# Side-chain requirements of a nanobody against a caspase-1-like protein

The target is a caspase-1-like protein from the Osmeridae, possibly a single domain of it: MAASELKGVRTQFVERVSKAVMDQLLDYLEDERVLITAEVEEIKEEHRQRAEKARHIIDAVLRKGDAACDKFLTSFQTIDGTLYNELQLRPRPV

The starting binder is a nanobody (VHH): QVQLQESGGGLVQAGGSLRLSCAASGSGLTIRAMGWYRQAPGKEREQVAGILTPRFKVYADSVKGRFTISRDNDTVYLQMNSLKPEDTAVYYCAALFRDESRGGTLVLYWGQGTQVTVSS

The site is mainly helical. It centres on the target's stretch from Asp70 to Asn85, flanked by Glu5 and Tyr28, and offers acidic, polar and hydrophobic side chains. Residues are numbered sequentially along each chain, without an antibody numbering scheme. All structures and binding outcomes described here come from computational prediction, and none has been measured. Each trial makes substitutions in the template, meaning the best design up to that point, and is compared with it.

## The arginines of CDR1 and CDR3

Following R102H, the binder is predicted to bind the target about as tightly as the template. Its Arg102, in CDR3, lies against the target's Arg92, bringing positive charges together. His102 makes no persistent contact. Either the lost packing offsets the relieved repulsion, or neither matters much.

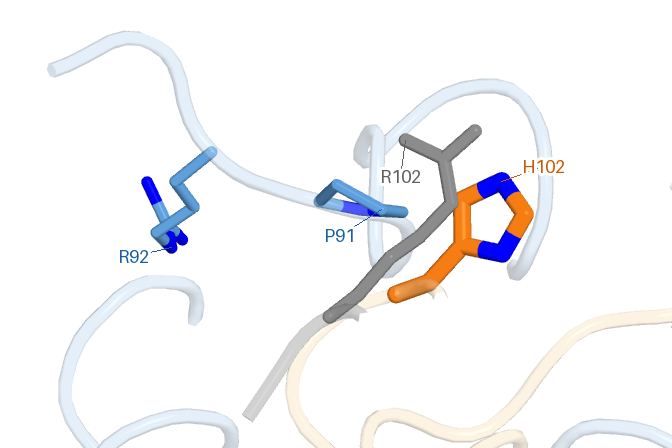
R102H near the target's Pro91 and Arg92, with the old side chain in gray, the new one in orange and target residues in blue. Here and below, any dashes link polar atoms that lie close in one sampled model; the description keeps to bonds found in a majority of the models.

The next trial is R32L/R98Y, and modelled binding drops sharply. In the template, Arg32 of CDR1 forms a salt bridge with the target's Asp70, while Arg98 of CDR3 pairs with both Glu5 and Asp70. The variant cannot be placed reliably on the target. Neither leucine nor tyrosine is positively charged, so the acidic patch probably loses its partners, although the cost cannot be divided between the substitutions.

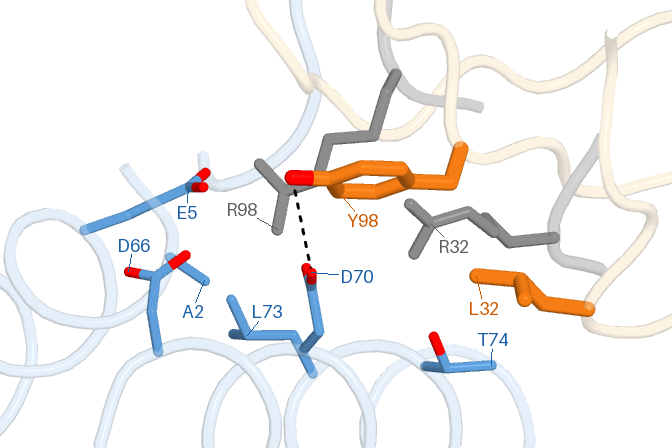
R32L/R98Y with the target's Ala2, Glu5, Asp66, Asp70, Leu73 and Thr74.

R98Y/R102L amounts to a large predicted loss for binding. Again no dependable binding mode emerges, even with Arg32 in place. Since position 102 has already tolerated losing its arginine, suspicion falls on the removal of Arg98 from the target's Glu5 and Asp70. Neither substitution is tested alone, however.

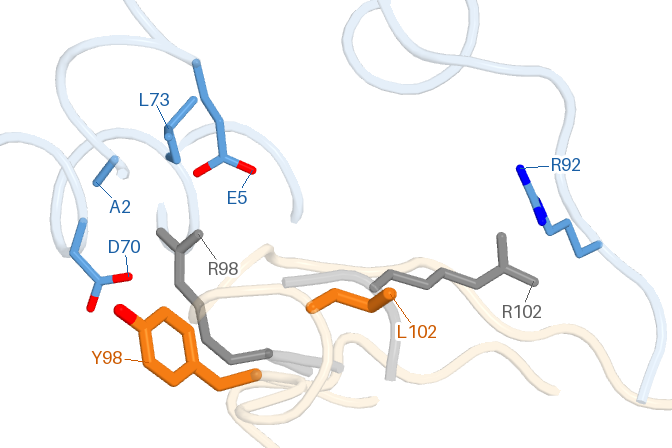
R98Y/R102L, laid onto the template's pose, with the target's Ala2, Glu5, Asp70, Leu73 and Arg92.

With R102K, the binder is expected to bind about as strongly as before. Lys102 remains near the target's Arg92 but lacks the arginine's packing. Elsewhere, the binder's framework Glu44 is no longer close to the like-charged Glu86 of the target. The result supports a peripheral role for position 102.

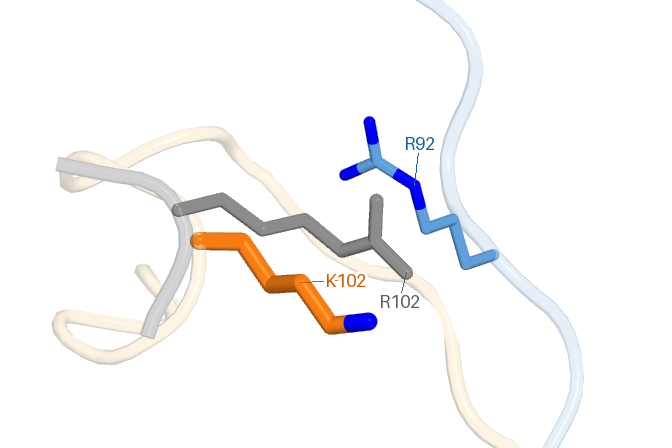
R102K beside the target's Arg92.

The interaction made by the R32K variant roughly keeps the computed strength of the template. Lys32 preserves the salt bridge to the target's Asp70 and also rests against Thr74, while the Glu44–Glu86 approach again disappears. A positive charge on a long side chain appears sufficient here. The starting design remains the template.

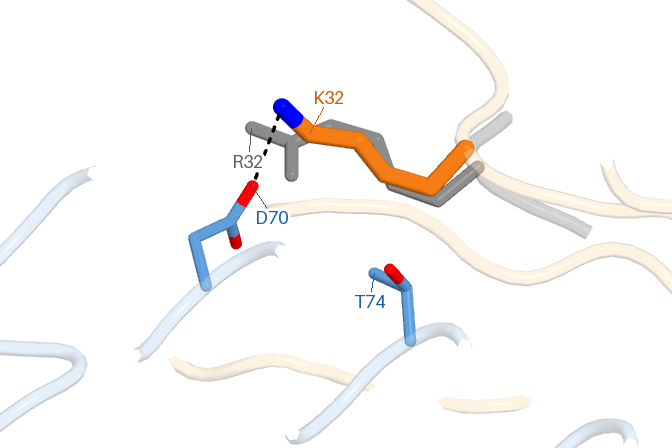
R32K with the target's Asp70 and Thr74.

## The nonpolar contacts of CDR2 and CDR3

Following R32G/L106I, the binder is predicted to bind far less tightly. Glycine removes the side chain that reaches the target's Asp70. Isoleucine replaces Leu106 of CDR3, which lies against the target's Leu73 and forms a hydrogen bond to Glu5 through its backbone. The variant's position on the target is uncertain, and either change could be responsible.

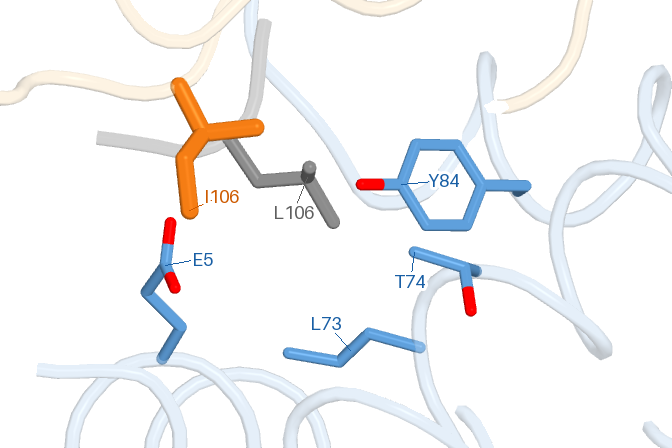
L106I, laid onto the template's pose, with the target's Glu5, Leu73, Thr74 and Tyr84.

When L106V is tried alone, modelled binding falls steeply. No trustworthy complex is obtained, so hydrophobicity by itself does not suffice at this position. Valine is shorter than leucine and, like isoleucine, branches next to the backbone. It may fail to reach the target's Leu73, or disturb the loop conformation that presents the backbone to Glu5.

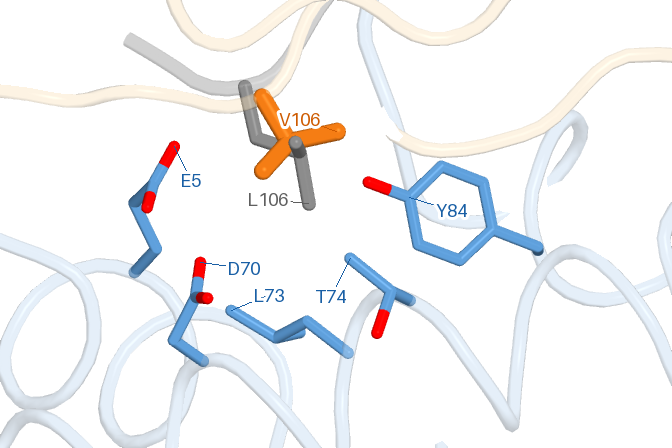
L106V, laid onto the template's pose, with the target's Glu5, Asp70, Leu73, Thr74 and Tyr84.

F56G/L108N registers in the prediction as a major loss for binding. Phe56 of CDR2 normally covers the target's Tyr28 and Ile79, and Leu108 of CDR3 leans on Gln77. Glycine deletes the ring, asparagine makes position 108 polar, and the variant finds no well-defined placement. Lost nonpolar burial is a plausible cause, but the share of each position is unresolved.

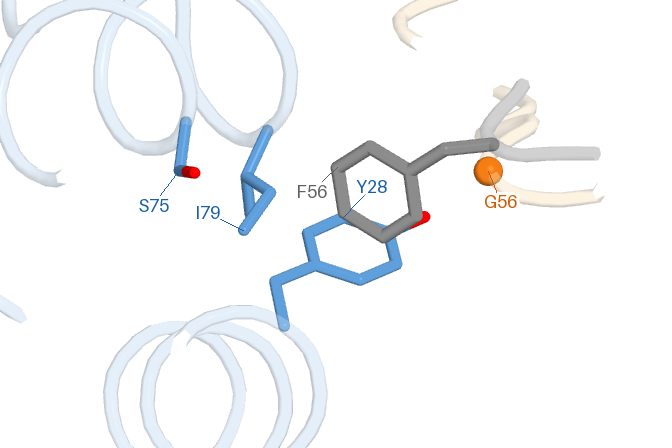
F56G with the target's Tyr28, Ser75 and Ile79.

## The surface around the target's Gln77 and Thr78

With A33T/L96T, the binder is predicted to bind more strongly. Ala33 of CDR1 only grazes the target's Gln77 and Thr78, whereas Thr33 forms a hydrogen bond with Gln77. In CDR3, Leu96 contacts Thr74 and Gln77, and the smaller Thr96 retains only Gln77. The binder's Phe56 extends its contact to Ser75 and Thr78, while its framework Tyr37 gives up a hydrogen bond to Gln77. Small hydroxyl-bearing residues plausibly suit this polar surface, though neither substitution can be credited alone. The variant becomes the template.

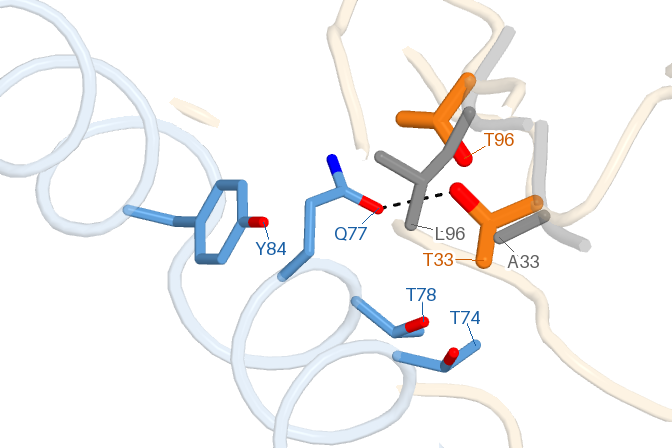
A33T/L96T with the target's Thr74, Gln77, Thr78 and Tyr84.

The interaction made by the G50S variant gains computed strength over the template. Gly50 of CDR2 scarcely reaches the target's Thr78, but Ser50 sits against it. Nearby, the binder's Thr33 gains packing and a hydrogen bond with Thr78, and Thr96 gains a hydrogen bond to Gln77, while Leu52 withdraws from Ser75 and Thr78. Serine probably fills a small gap and helps its neighbours settle against the helix. G50S is carried forward.

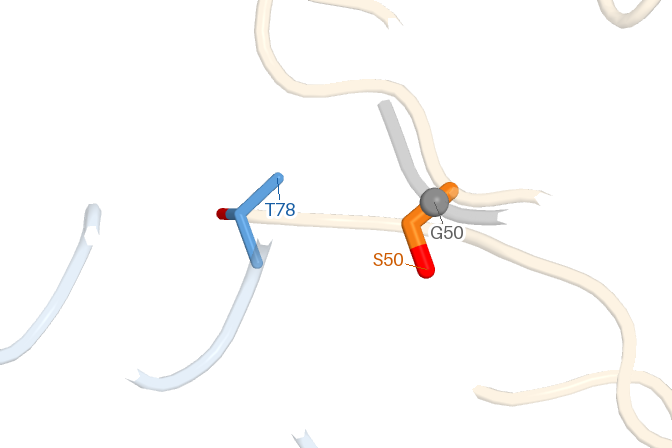
G50S beside the target's Thr78.

Following R32L/T33A, the binder is expected to bind much less tightly. Arg32 in this template pairs with the target's Asp70 and hydrogen-bonds to Thr74, but Leu32 holds no lasting contact. Ala33 loses the threonine's hydrogen bonds to Gln77 and Thr78. Although the binder's Leu52 regains Thr78, its Arg98 and Leu106 both release Glu5, and its framework Gln47 loses a hydrogen bond to the backbone of Gly81. Removing these CDR1 contacts together appears to loosen the wider interface.

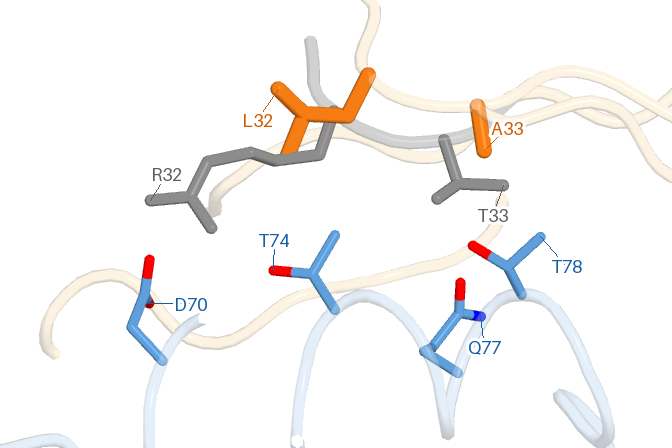
R32L/T33A with the target's Asp70, Thr74, Gln77 and Thr78.

## The flanks of CDR3

The next trial is Y109N, and modelled binding holds about steady. Tyr109 touches the target's Arg92 and Val94 in the starting design, but has no consistent contact in the current template, and neither does Asn109. The binder's Thr33 loses its hydrogen bond to Gln77 and its Thr105 leaves Gln88, without evident cost. The template is unchanged.

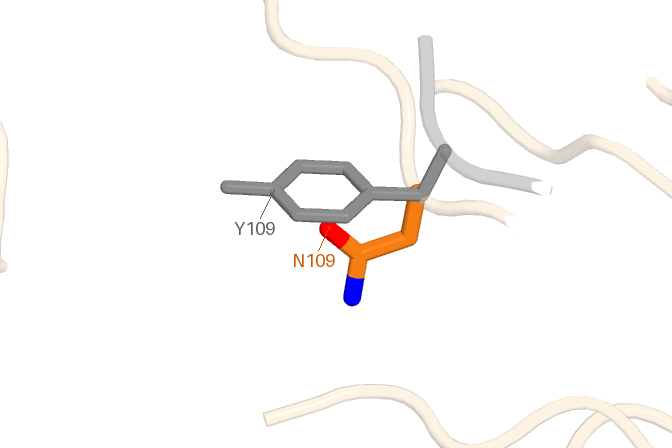
Y109N, with no target residue close enough to be drawn.

T96G/Y109N is a predicted gain for binding. Gly96 gives up the threonine's hydrogen bond and packing with the target's Gln77, and Asn109 still has no stable partner. However, the binder's Leu106 and Leu108 now close against Gln77, and the backbone of Val107 hydrogen-bonds to it. The contacts lost at Thr33 and Thr105 match those lost with Y109N alone.

Because Y109N by itself is about neutral in the same template, the gain most likely comes from T96G. Removing the side chain may give CDR3 the room or flexibility to fold around Gln77, so a residue can make a hydrogen bond and still obstruct a better arrangement. Both substitutions enter the template.

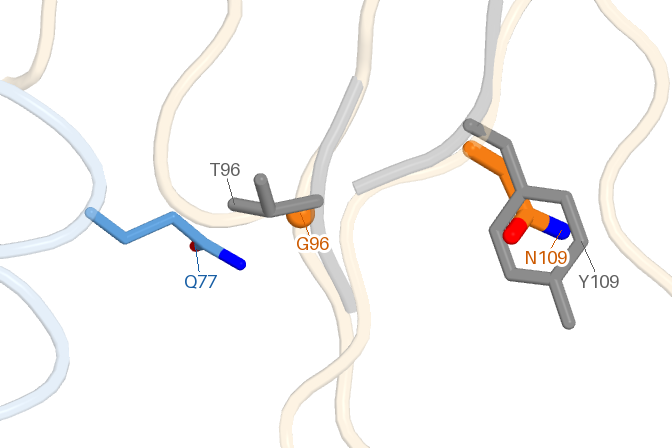
T96G/Y109N with the target's Gln77.

## CDR1 and CDR3 along the central helix

With T33P/L106F, the binder is predicted to bind far more weakly. Pro33 still contacts the target's Gln77 and Thr78 but cannot supply the threonine's hydrogen bond to Thr78. Leu106 in this template nestles among Leu73, Thr74, Gln77 and Tyr84, with backbone hydrogen bonds to Glu5 and Tyr84. Phe106 keeps only the packing with Tyr84. The ring seems ill-fitted to this space, although proline's restricted backbone may also contribute.

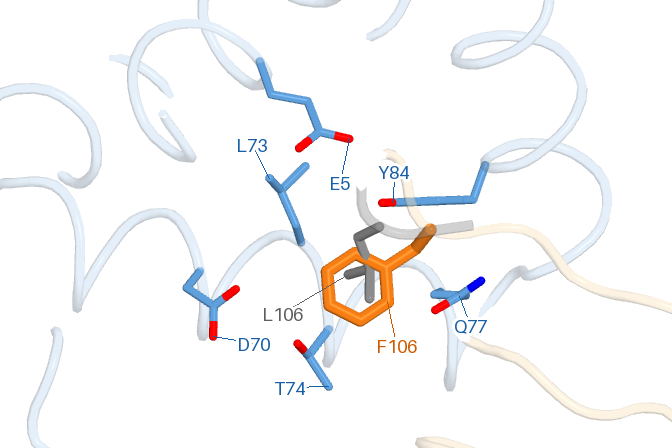
L106F with the target's Glu5, Asp70, Leu73, Thr74, Gln77 and Tyr84.

The interaction made by the L106N variant loses much of the template's computed strength. Asn106 preserves the backbone hydrogen bonds, stays against the target's Tyr84 and adds a hydrogen bond to Glu5. It loses contact with Leu73, Thr74 and Gln77, however, and the binder's Arg32 no longer hydrogen-bonds to Thr74. The extra polar bond apparently cannot replace the leucine's packing. Taken with the valine result, this suggests that position 106 needs both leucine's shape and its nonpolar character.

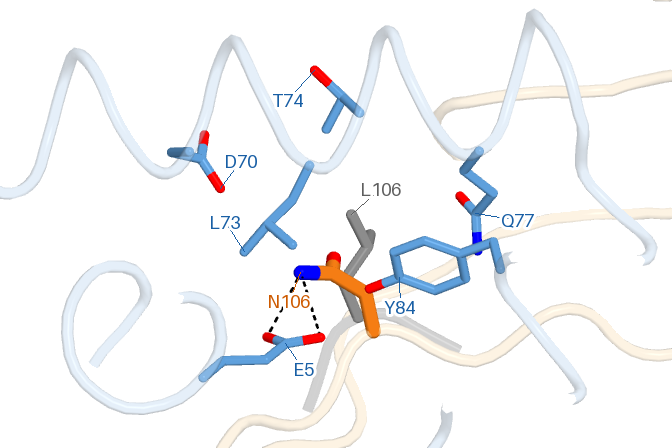
L106N with the target's Glu5, Asp70, Leu73, Thr74, Gln77 and Tyr84.

Following T33R, the binder is expected to bind far less tightly. Thr33 fits closely against the target's Gln77 and Thr78, with a hydrogen bond to Thr78, whereas the arginine variant yields no reliable complex. A long, charged side chain probably lacks room against this uncharged part of the helix, even though arginine serves well at neighbouring position 32.

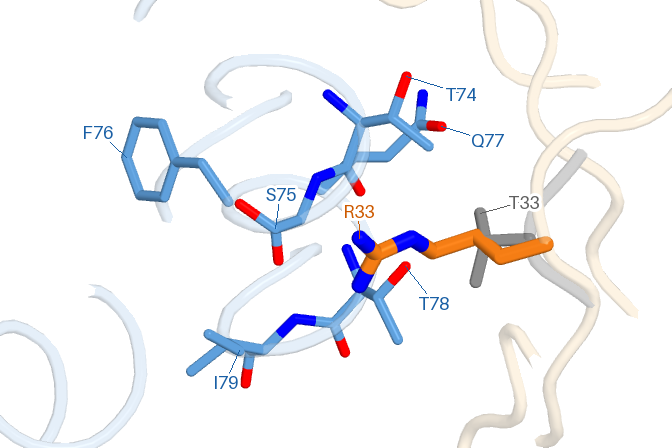
T33R, laid onto the template's pose, with the target's Thr74, Ser75, Phe76, Gln77, Thr78 and Ile79.

## The resulting interface

The best design carries A33T/G50S/L96G/Y109N relative to the start. It is predicted to bind far better than the starting nanobody, and its interface is modelled with confidence.

Its sequence is: QVQLQESGGGLVQAGGSLRLSCAASGSGLTIRTMGWYRQAPGKEREQVASILTPRFKVYADSVKGRFTISRDNDTVYLQMNSLKPEDTAVYYCAAGFRDESRGGTLVLNWGQGTQVTVSS

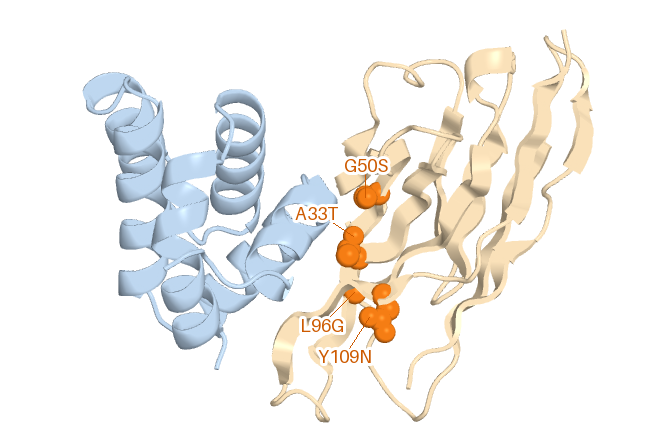
The final complex, with the target in pale blue, the binder in pale orange and side chains that differ from the start as orange spheres.

The predictions favor positive charge facing the target's Glu5 and Asp70, supplied by the binder's Arg98 and by arginine or lysine at position 32. They favor leucine at 106, fitted among the target's Leu73, Thr74, Gln77 and Tyr84. Around Gln77 and Thr78 they favor small residues: threonine at 33, serine at 50, and glycine at 96, which appears to let CDR3 approach.

The binder's Leu52, Phe56 and Val58 provide nonpolar cover for the target's Tyr28 and Ile79. Its Leu108 lies along Gln77, Gly81 and Asn85, and its framework Tyr37 and Gln47 meet the region around Gly81. None of these is tested individually. Positions 102 and 109 tolerate the single substitutions tried.

The predictions argue against valine or asparagine at 106 and arginine at 33. On the less direct evidence of paired substitutions, they also disfavor uncharged residues at 32 or 98, isoleucine or phenylalanine at 106, proline at 33, and removing the nonpolar side chains at 56 and 108 together.